# A nanobody against an inhibitor I9 domain-containing protein from Agaricineae

The target is an inhibitor I9 domain-containing protein from Agaricineae. Both chains are numbered sequentially as shown, not by an antibody scheme.

Target sequence: MSGSTYFVRRLSTRLTSPEYIVVFKSTATKEQIDNYANEVNNNGGKVTHRYDAILDGFAAVIPDHFLNSLQASDIIDYIEPDGIVTTQ

Starting nanobody: EVQLVESGGGLVQPGGSLRLSCAASGRTSSINFMGWFRQAPGQEREFVALIFLSSGYTDYSDSAKGRFTISRDNAKNTVYLQMNSLKPEDTGVYFCAANLRGRPDLDYWGQGTQVTVSS

Backbone model:
Amino acid sequence: MSGSTYFVRRLSTRLTSPEYIVVFKSTATKEQIDNYANEVNNNGGKVTHRYDAILDGFAAVIPDHFLNSLQASDIIDYIEPDGIVTTQ
Amino acid sequence: EVQLVESGGGLVQPGGSLRLSCAASGRTSSINFMGWFRQAPGQEREFVALIFLSSGYTDYSDSAKGRFTISRDNAKNTVYLQMNSLKPEDTGVYFCAANLRGRPDLDYWGQGTQVTVSS
């Protein structure tokens, strides 16, 4: 088990749009989170909503080529795969 | 609509333990994550812990880390908060809340269960 995201399985089953929940560390500022949300939108993804008051993060469709950049971030805590890979 | 019912609160001595339960009913398949929040008299409600029901990923407040464990039983649509090494500052009303897939907020809240830590 690679211990990373659900990423590898998604590449083998491309029947559904990949959506993720990006969860930030408590040290992240609102401006930093906004900047990451904008970067997702600017890099072929789509932020679907923010969790501002409850969870430091957002939900987004994130292309594979940008997901690796997010996983390298010092202020992102976890990237949750949103939904279960559907059977073909 | 989702309904949440908390249970397991009570009076306990410092250093003791309690296990809270939150049973969800209704459209539970739409629930994305659930969490526990607490409120002491005269204080704002504060985050304690959350769990994503699909993956089991958990997050904790600084005050809960190392002492509290959130868990889930998806077959029963129930989440639990195991609270160990309780301190008087943990006293308050503990609320269960649920986020639905596609929604930005916690739209569903239980009525709360009282936890009192006192010698």
């Amino acid at each position: 088990m690679s211990g990373s995201t659900y990423f590898v399985r998604r590449l083998s089953t491309r029947l559904t749009s990949p959506e993720y929940i990006v969860v930030f560390k408590s040290t992240a500022t609102k401006e930093q989170i906004d900047n990451y949300a904008n970067e997702v939108n600017n890099n072929g993804g789509k932020v679907t909503h923010r969790y501002d008051a409850i969870l430091d993060g957002f939900a987004a469709v994130i292309p594979d080529h940008f997901l690796n950049s997010l996983q390298a971030s010092d202020i992102i805590d976890y990237i949750e795969p949103d939904g279960i890979v559907t059977t073909q | 609509e989702v309904q949440l019912v908390e249970s397991g609160g009570g009076l306990v001595q410092p250093g003791g333990s309690l296990r809270l339960s939150c049973a969800a009913s209704g459209r539970t398949s739409s629930i994305n994550f659930m969490g526990w929040f607490r409120q002491a008299p005269g204080q704002e409600r504060e985050f304690v812990a959350l769990i994503f029901l699909s993956s089991g990923y958990t997050d904790y407040s600084d005050s809960a880390k190392g002492r509290f464990t959130i868990s889930r039983d998806n077959a029963k649509n129930t989440v639990y908060l195991q609270m160990n090494s309780l301190k008087p500052e943990d006293t308050g009303v503990y609320f269960c809340a649920a986020n639905l897939r596609g929604r930005p907020d916690l739209d569903y809240w239980g009525q709360g269960t009282q936890v009192t830590v006192s010698s």

Nothing here was measured in a laboratory: the structures are computed, and each effect was called from how a structure prediction model scored the interface.

## Position 52 and the loops beside it

Introduced into the baseline, which at this point was the starting nanobody, the swap F52->Y was predicted to produce a loss in binding to the target. F52 sits in CDR2, where its ring lay against the target's I21, V23 and E80. The model did not place Y52 reliably, so its new contacts cannot be read. Tyrosine keeps the aromatic ring but adds a polar hydroxyl, which probably suits the nonpolar I21 and V23 less well. The baseline was kept.

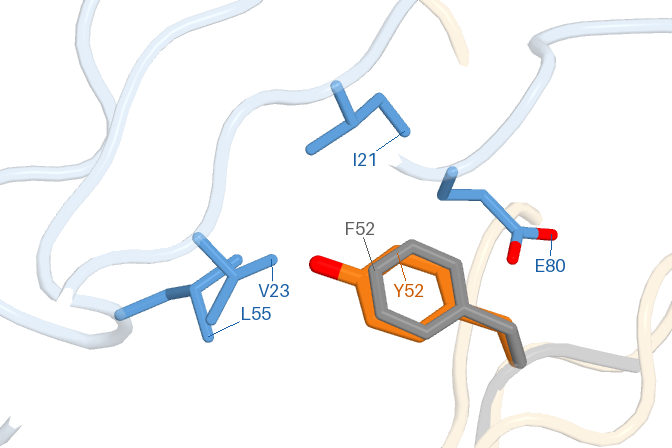
Close-up of F52->Y laid onto the earlier design's pose, with the old side chain in gray, the new one in orange and the target's I21, V23, L55 and E80 in blue. In every panel, a dashed line is a polar contact in that particular model; the discussion ignores those that don't recur across predictions.

Carrying F33->Y/F52->Y/G102->T/P104->T, the binder was predicted to be impaired in binding relative to the baseline. F33, in CDR1, had rested on the target's Y51 and L55, and F52 on I21, V23 and E80. In CDR3, P104 had covered H49, while G102 made only slight contact with it. None of the four new side chains was positioned with confidence. Three of the swaps added a hydroxyl where the old side chain was nonpolar, a plausible handicap, but the four effects cannot be separated. The baseline did not change.

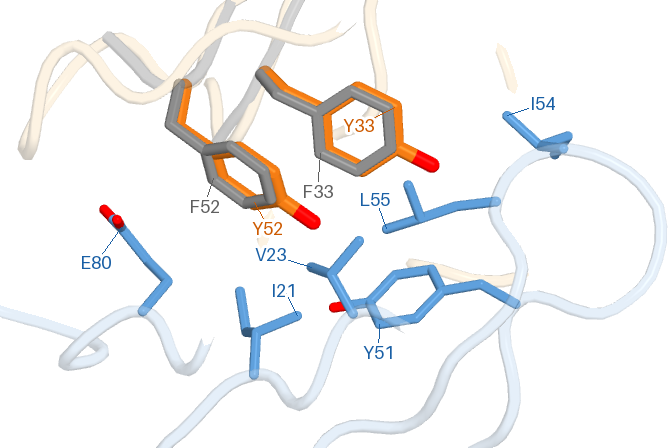
Close-up of F33->Y and F52->Y laid onto the earlier design's pose, with the target's I21, V23, Y51, I54, L55 and E80.

S55->N was predicted to weaken binding. S55, also in CDR2, had hydrogen-bonded to the target's E80. Asparagine can form hydrogen bonds too, so polarity alone does not account for the loss; its greater bulk may be the problem. The predicted structure was too uncertain here to show what N55 did instead. The baseline stayed as it was.

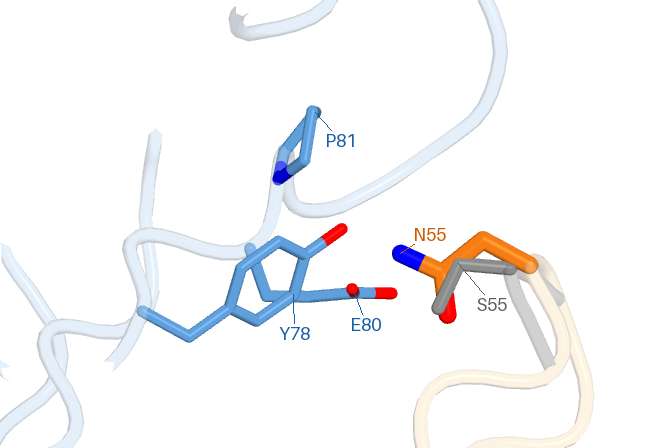
Close-up of S55->N laid onto the earlier design's pose, beside the target's Y78, E80 and P81.

Introduced into the baseline, P104->V was predicted to produce a loss in binding to the target. The CDR3 proline had sat against the target's H49, and no trustworthy placement was obtained for the valine. Both side chains are nonpolar, so a simple change of polarity cannot be the reason, and the contacts offer no other. P104 was retained.

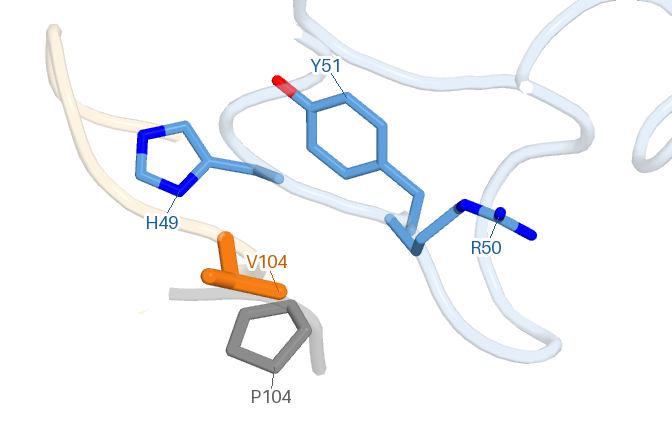
Close-up of P104->V near the target's H49, R50 and Y51.

## CDR2 and CDR3 together

Carrying F52->P/Y57->M/P104->F/D105->M, the binder was predicted to be impaired in binding relative to the baseline. In CDR2, F52 had covered I21, V23 and E80 of the target, while Y57 had hydrogen-bonded to D77 and lain against Y78. In CDR3, P104 had touched H49 and D105 had grazed I54. The replacements could not be located reliably. Proline has no aromatic ring to offer at 52, and methionine cannot replace tyrosine's hydroxyl at 57, so either may have contributed, but the mutant does not isolate a cause. It was not carried forward.

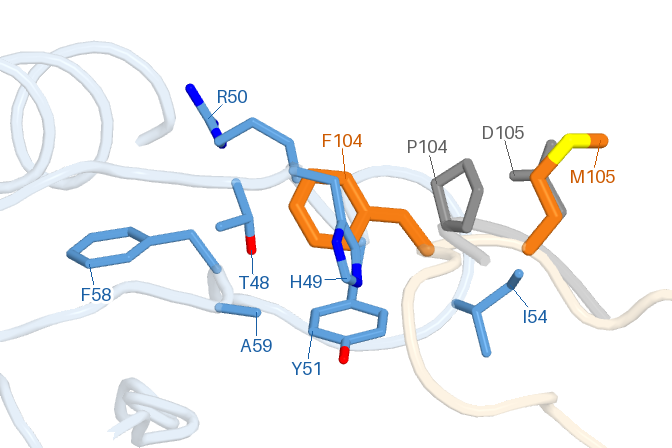
Close-up of P104->F and D105->M laid onto the earlier design's pose, with the target's T48, H49, R50, Y51, I54, F58 and A59.

F52->Y/N99->D/D105->Y/L106->I was predicted to weaken binding. Besides the F52 contacts already described, this mutant altered three CDR3 residues: N99, which lightly touched the target's Y51; D105, which lightly touched I54; and L106, which rested more fully on I54. The new arrangement remained unresolved. The extra hydroxyl at 52 may again have counted against the mutant, as it was the one swap here also tried alone. The baseline was unchanged.

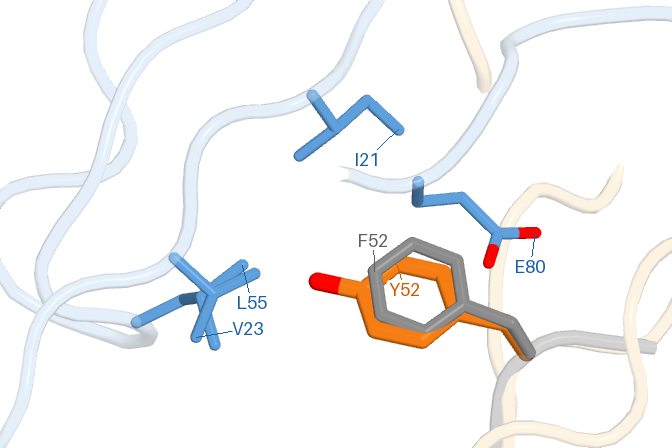
Close-up of F52->Y laid onto the earlier design's pose, with the target's I21, V23, L55 and E80.

Introduced into the baseline, F52->Y/Y57->F was predicted to produce a loss in binding to the target. The pair moved a hydroxyl from one CDR2 position to the other. Y57 had used its polar side chain near D77 and Y78 of the target, whereas F52 had faced the largely nonpolar I21 and V23. The likely reading is that polarity was removed where it was useful and added where it was not, though the model gave no dependable view of either new residue. The baseline was kept.

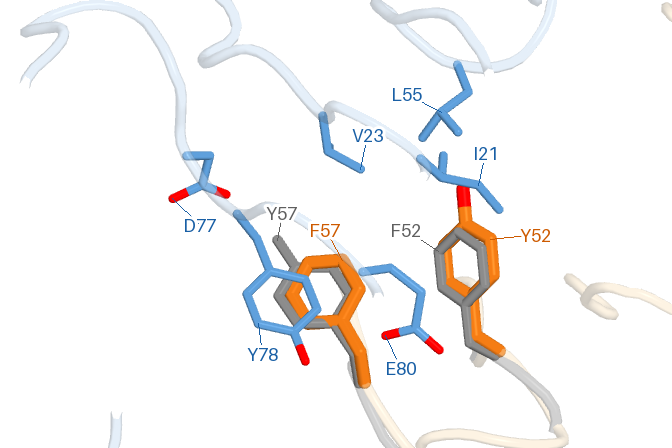
Close-up of F52->Y and Y57->F laid onto the earlier design's pose, with the target's I21, V23, L55, D77, Y78 and E80.

## CDR1 and the arms of CDR3

Carrying F33->Y, the binder was predicted to be impaired in binding relative to the baseline. This CDR1 phenylalanine had lain against the target's Y51 and L55. The tyrosine's position was not settled by the model, but its added hydroxyl is probably a poor match for a site that includes the nonpolar L55. F33 remained in the baseline.

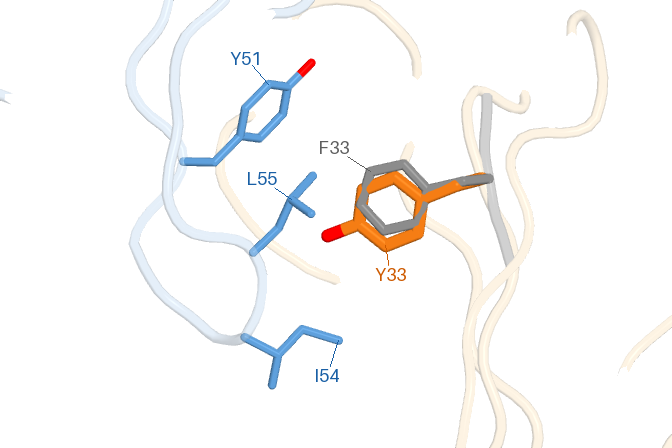
Close-up of F33->Y, with the target's Y51, I54 and L55.

N32->L/R103->S was predicted to improve binding. In CDR1, N32 had only brushed the target's I21, Y51 and D82; L32 settled firmly against I21. In CDR3, R103 had given a backbone hydrogen bond to H49, and S103 kept only light contact with H49 and Y51. Elsewhere, the binder's S55 gained a hydrogen bond to Y78. A nonpolar leucine suits I21 better than a polar asparagine, which may have helped, but the two swaps were not tested apart. This mutant became the new baseline.

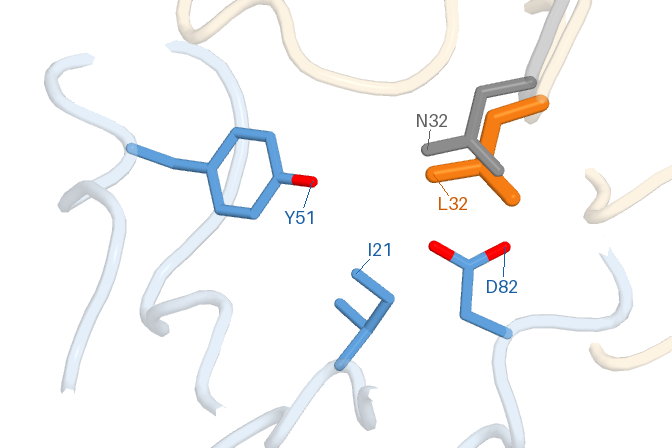
Close-up of N32->L, with the target's I21, Y51 and D82.

Introduced into this new baseline, R101->T was predicted to produce a large loss in binding to the target. R101, in CDR3, had formed a salt bridge with the target's D82. Threonine carries no charge, so it cannot replace that attraction, which is the probable reason for the size of the drop. No reliable position was found for T101. The arginine stayed.

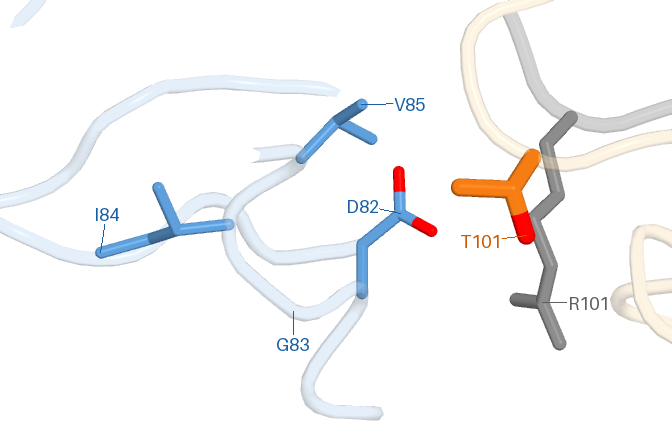
Close-up of R101->T, with the target's D82, G83, I84 and V85.

Carrying P104->L, the binder was predicted to be greatly impaired in binding relative to the baseline. P104 still covered the target's H49 before the swap, and leucine, though also nonpolar, was left without a confident placement. As with valine at this position, the contacts do not explain the loss; they show only that a greasy side chain is not enough. The baseline was retained.

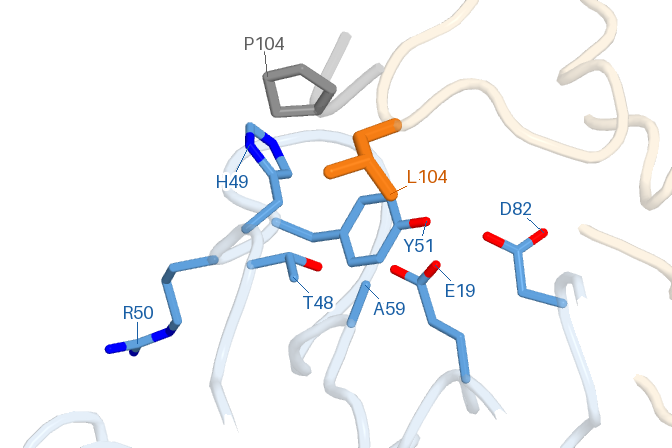
Close-up of P104->L, with the target's E19, T48, H49, R50, Y51, A59 and D82.

## The turn of CDR2 and the tip of CDR3

S55->G was predicted to improve binding. S55 had hydrogen-bonded to the target's Y78 and E80, and G55 had no lasting contact of its own. Its neighbors took up the work: F52 reached L55 and Y78 while giving up V23, and S54 formed a hydrogen bond to E80. Glycine is smaller than serine, and asparagine, which had fared worse here, is larger, so this position probably favors little bulk. The glycine was carried forward into the baseline.

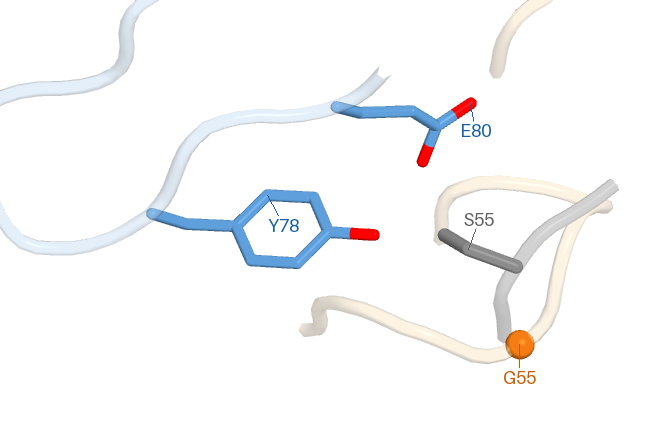
Close-up of S55->G, with the target's Y78 and E80.

Introduced into the baseline, N99->Q/P104->S/L106->K/D107->Y was predicted to produce a loss in binding to the target. All four lie in CDR3. Q99 now lay against the target's Y51, S104 exchanged H49 for R50 and hydrogen-bonded to its backbone, and Y107 took up contact with I54. K106, however, lost the hold on I54 that L106 had provided. Around them, F37 gained I54, F52 gained V23 and the G55 backbone bonded to E80, while S54 lost its bond to E80 and R101 its bond to the backbone of D82. A charged lysine is an unlikely partner for I54, but with four swaps the blame cannot be assigned. The baseline stood.

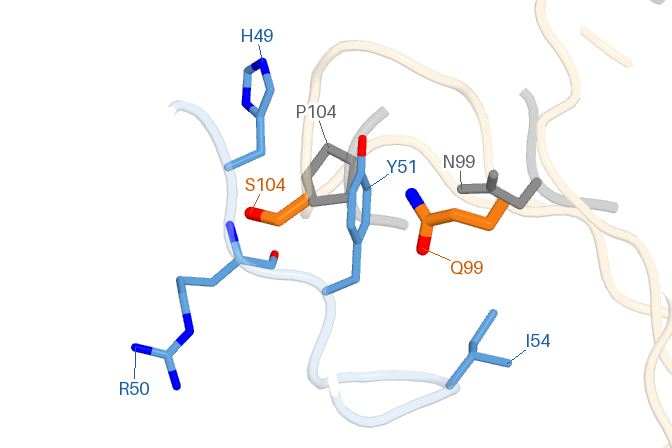
Close-up of N99->Q and P104->S, with the target's H49, R50, Y51 and I54.

Carrying D105->S, the binder was predicted to be unchanged in binding relative to the baseline. D105, near the tip of CDR3, had made only slight contact with the target's I54; S105 made similarly slight contact with D52 and I54. F33 also gained L55, and P104 gained a backbone-to-backbone hydrogen bond with D52. The aspartate's negative charge was probably doing little useful work here. The swap was not adopted.

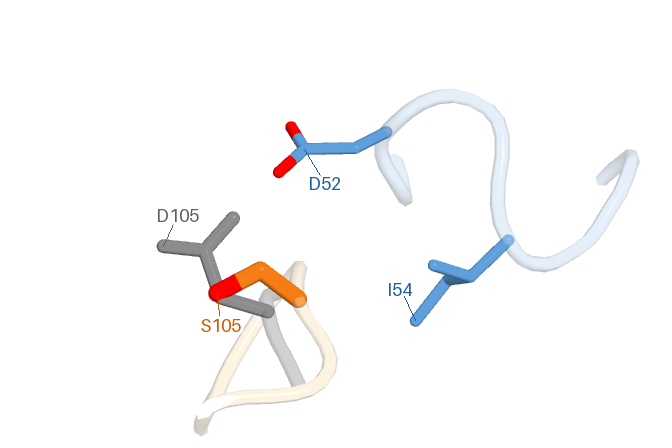
Close-up of D105->S, with the target's D52 and I54.

S54->R was predicted to improve binding. The CDR2 serine had hydrogen-bonded to the target's E80, whereas the arginine's side chain bonded to the backbone of P81. F52 regained V23 but lost E80, and R101 lost its bond to the backbone of D82. A long, positively charged side chain probably suits this stretch of the target, where E80 and D82 are both acidic. R54 entered the baseline.

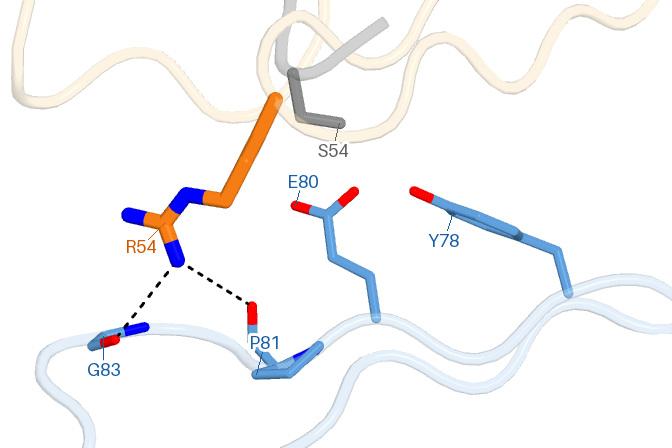
Close-up of S54->R, with the target's Y78, E80, P81 and G83.

Introduced into the baseline, N99->Q was predicted to produce a loss in binding to the target. N99 had lightly touched Y51 and I54 of the target, and the longer Q99 lay more fully against Y51. F33 also gained L55, and the framework residues F37 and F47 both gained I54. More contact therefore came with a poorer prediction, and nothing in the list of contacts explains why. N99 was kept.

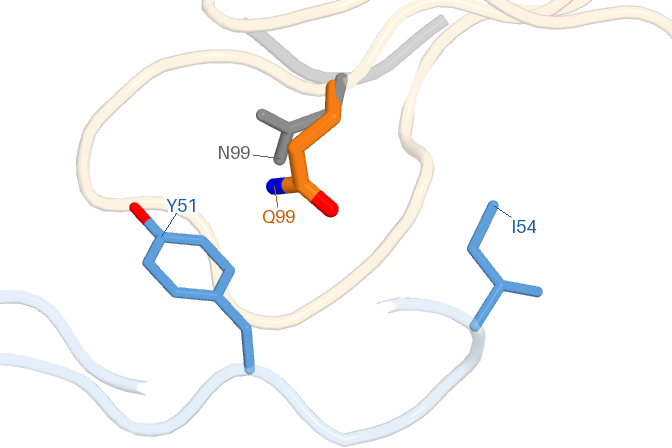
Close-up of N99->Q, with the target's Y51 and I54.

## Positions 57 and 105

Carrying I31->L/Y57->G/N99->Q/L100->R, the binder was predicted to be greatly improved in binding relative to the baseline. Y57 had touched V23, D77 and Y78 of the target and hydrogen-bonded to D77; G57 gave all this up for a backbone hydrogen bond to E80. Residues 31 and 100 had no lasting target contact before or after, and residue 99 touched Y51 and I54 only lightly in both cases. The whole binder shifted on the target. L32 gained Y51, F33 gained L55 and F37 gained I54, while F52 lost I21 and V23, and P104 lost H49. Removing the bulky tyrosine may have allowed the shift, but no mutant tested that swap alone. N99->Q had been unfavorable by itself, so its effect seems to depend on its surroundings. All four swaps joined the baseline.

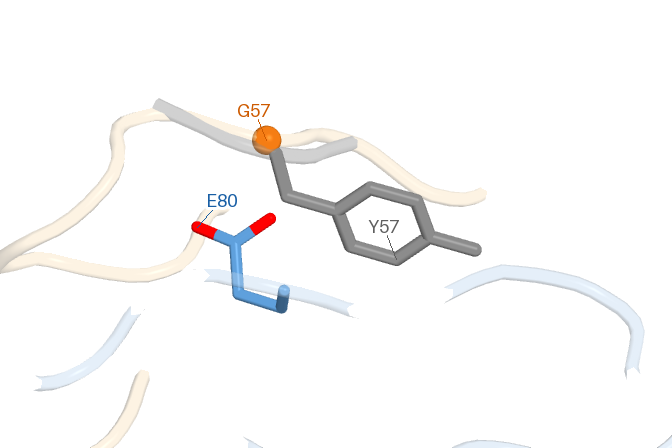
Close-up of Y57->G, with the old binder laid onto the new pose beside the target's E80.

F52->H/G57->L/S103->Y/D105->T was predicted to weaken binding greatly. In the shifted pose, F52 had covered L55, Y78 and E80 of the target, G57 had offered its backbone to E80, S103 had offered its backbone to H49, and D105 had sat against A53. The model could not settle any of the replacements. Histidine is more polar than phenylalanine and leucine far bulkier than glycine, so both may have hurt, though their shares cannot be told apart. The baseline was kept.

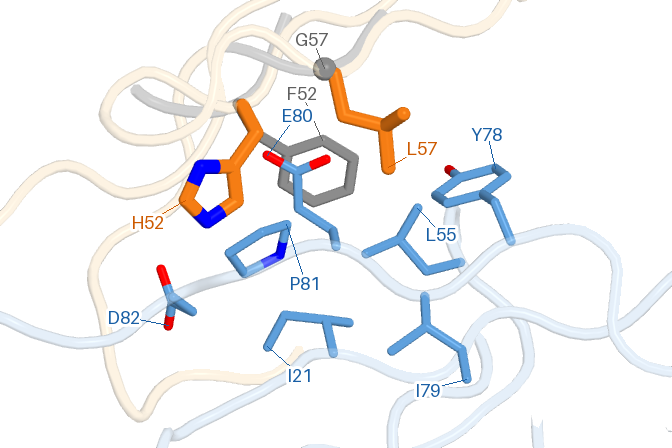
Close-up of F52->H and G57->L laid onto the earlier design's pose, with the target's I21, L55, Y78, I79, E80, P81 and D82.

Introduced into the baseline, D105->N was predicted to produce no net change in binding to the target. D105 had rested on the target's A53, and N105 touched it more lightly. Asparagine is close to aspartate in size but uncharged, so the negative charge again appeared dispensable. D105 was retained.

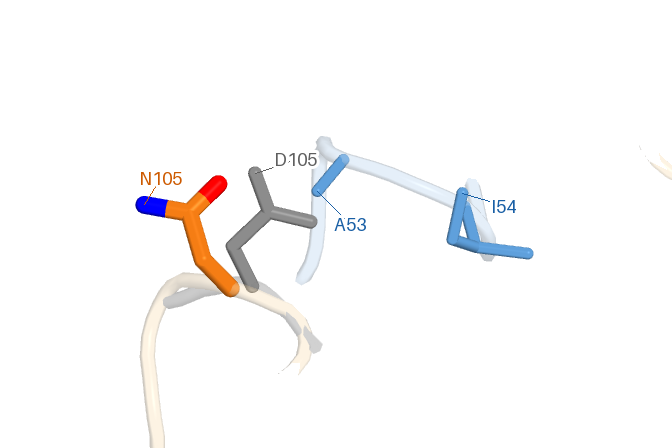
Close-up of D105->N, with the target's A53 and I54.

## The complete interface

The best design overall was the mutant that brought in I31->L/Y57->G/N99->Q/L100->R on top of N32->L/R103->S, S55->G and S54->R. It was predicted to bind far better than the starting nanobody, and its computed interface was a confident one.

Final nanobody: EVQLVESGGGLVQPGGSLRLSCAASGRTSSLLFMGWFRQAPGQEREFVALIFLRGGGTDYSDSAKGRFTISRDNAKNTVYLQMNSLKPEDTGVYFCAAQRRGSPDLDYWGQGTQVTVSS

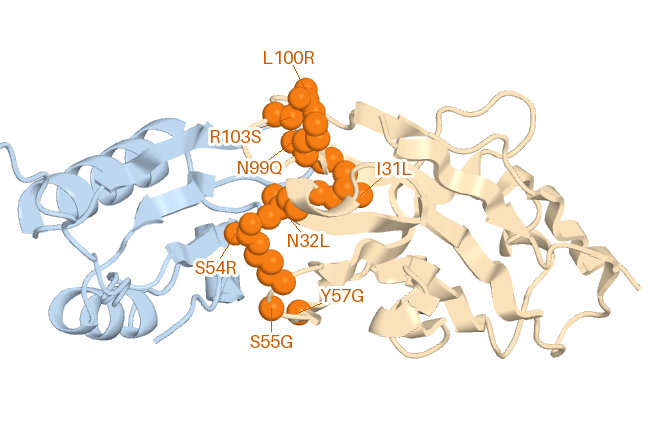
The whole final complex, with the target in pale blue, the binder in pale orange and the side chains that differ from the start as orange spheres.

## What this target wants from a binder

The predictions favor a nonpolar core flanked by positive charge. In the final model, the binder's L32, F33, F37, F52 and L106 cover a patch that includes the target's I21, Y51, I54, L55 and Y78. Position 52 wants phenylalanine: tyrosine was unfavorable alone, and tyrosine, proline and histidine each appeared in losing combinations. Position 33 also favors phenylalanine over tyrosine. Leucine at 32 fits the same pattern, although it was tested only alongside R103->S. L106 is best left alone, since isoleucine and lysine occurred only in losing combinations.

The acidic residues E80 and D82 call for positive charge nearby. R101 pairs with D82, and its loss was predicted to be costly. R54 adds a second arginine, which in the final model bonds to the backbone of D82.

The turn of CDR2 favors small residues. At 55, glycine was predicted to be better than serine, and serine better than asparagine. Glycine at 57 arrived with the largest gain, but in company, while methionine, phenylalanine and leucine there were seen only in losing combinations. In the final model, the backbones of G56 and G57 both bond to E80.

P104 is best kept. Valine and leucine each failed to match it in the predictions, and threonine, phenylalanine and serine did no better in combinations, for reasons the contacts leave open. Position 105 is more forgiving, accepting serine or asparagine without net change. Position 99 depends on context: glutamine was unfavorable alone, yet part of the best design.

The main things to avoid are added hydroxyls at 33 and 52, loss of charge at 101, and bulk at 55. A larger number of contacts is not a safe guide by itself, as N99->Q showed.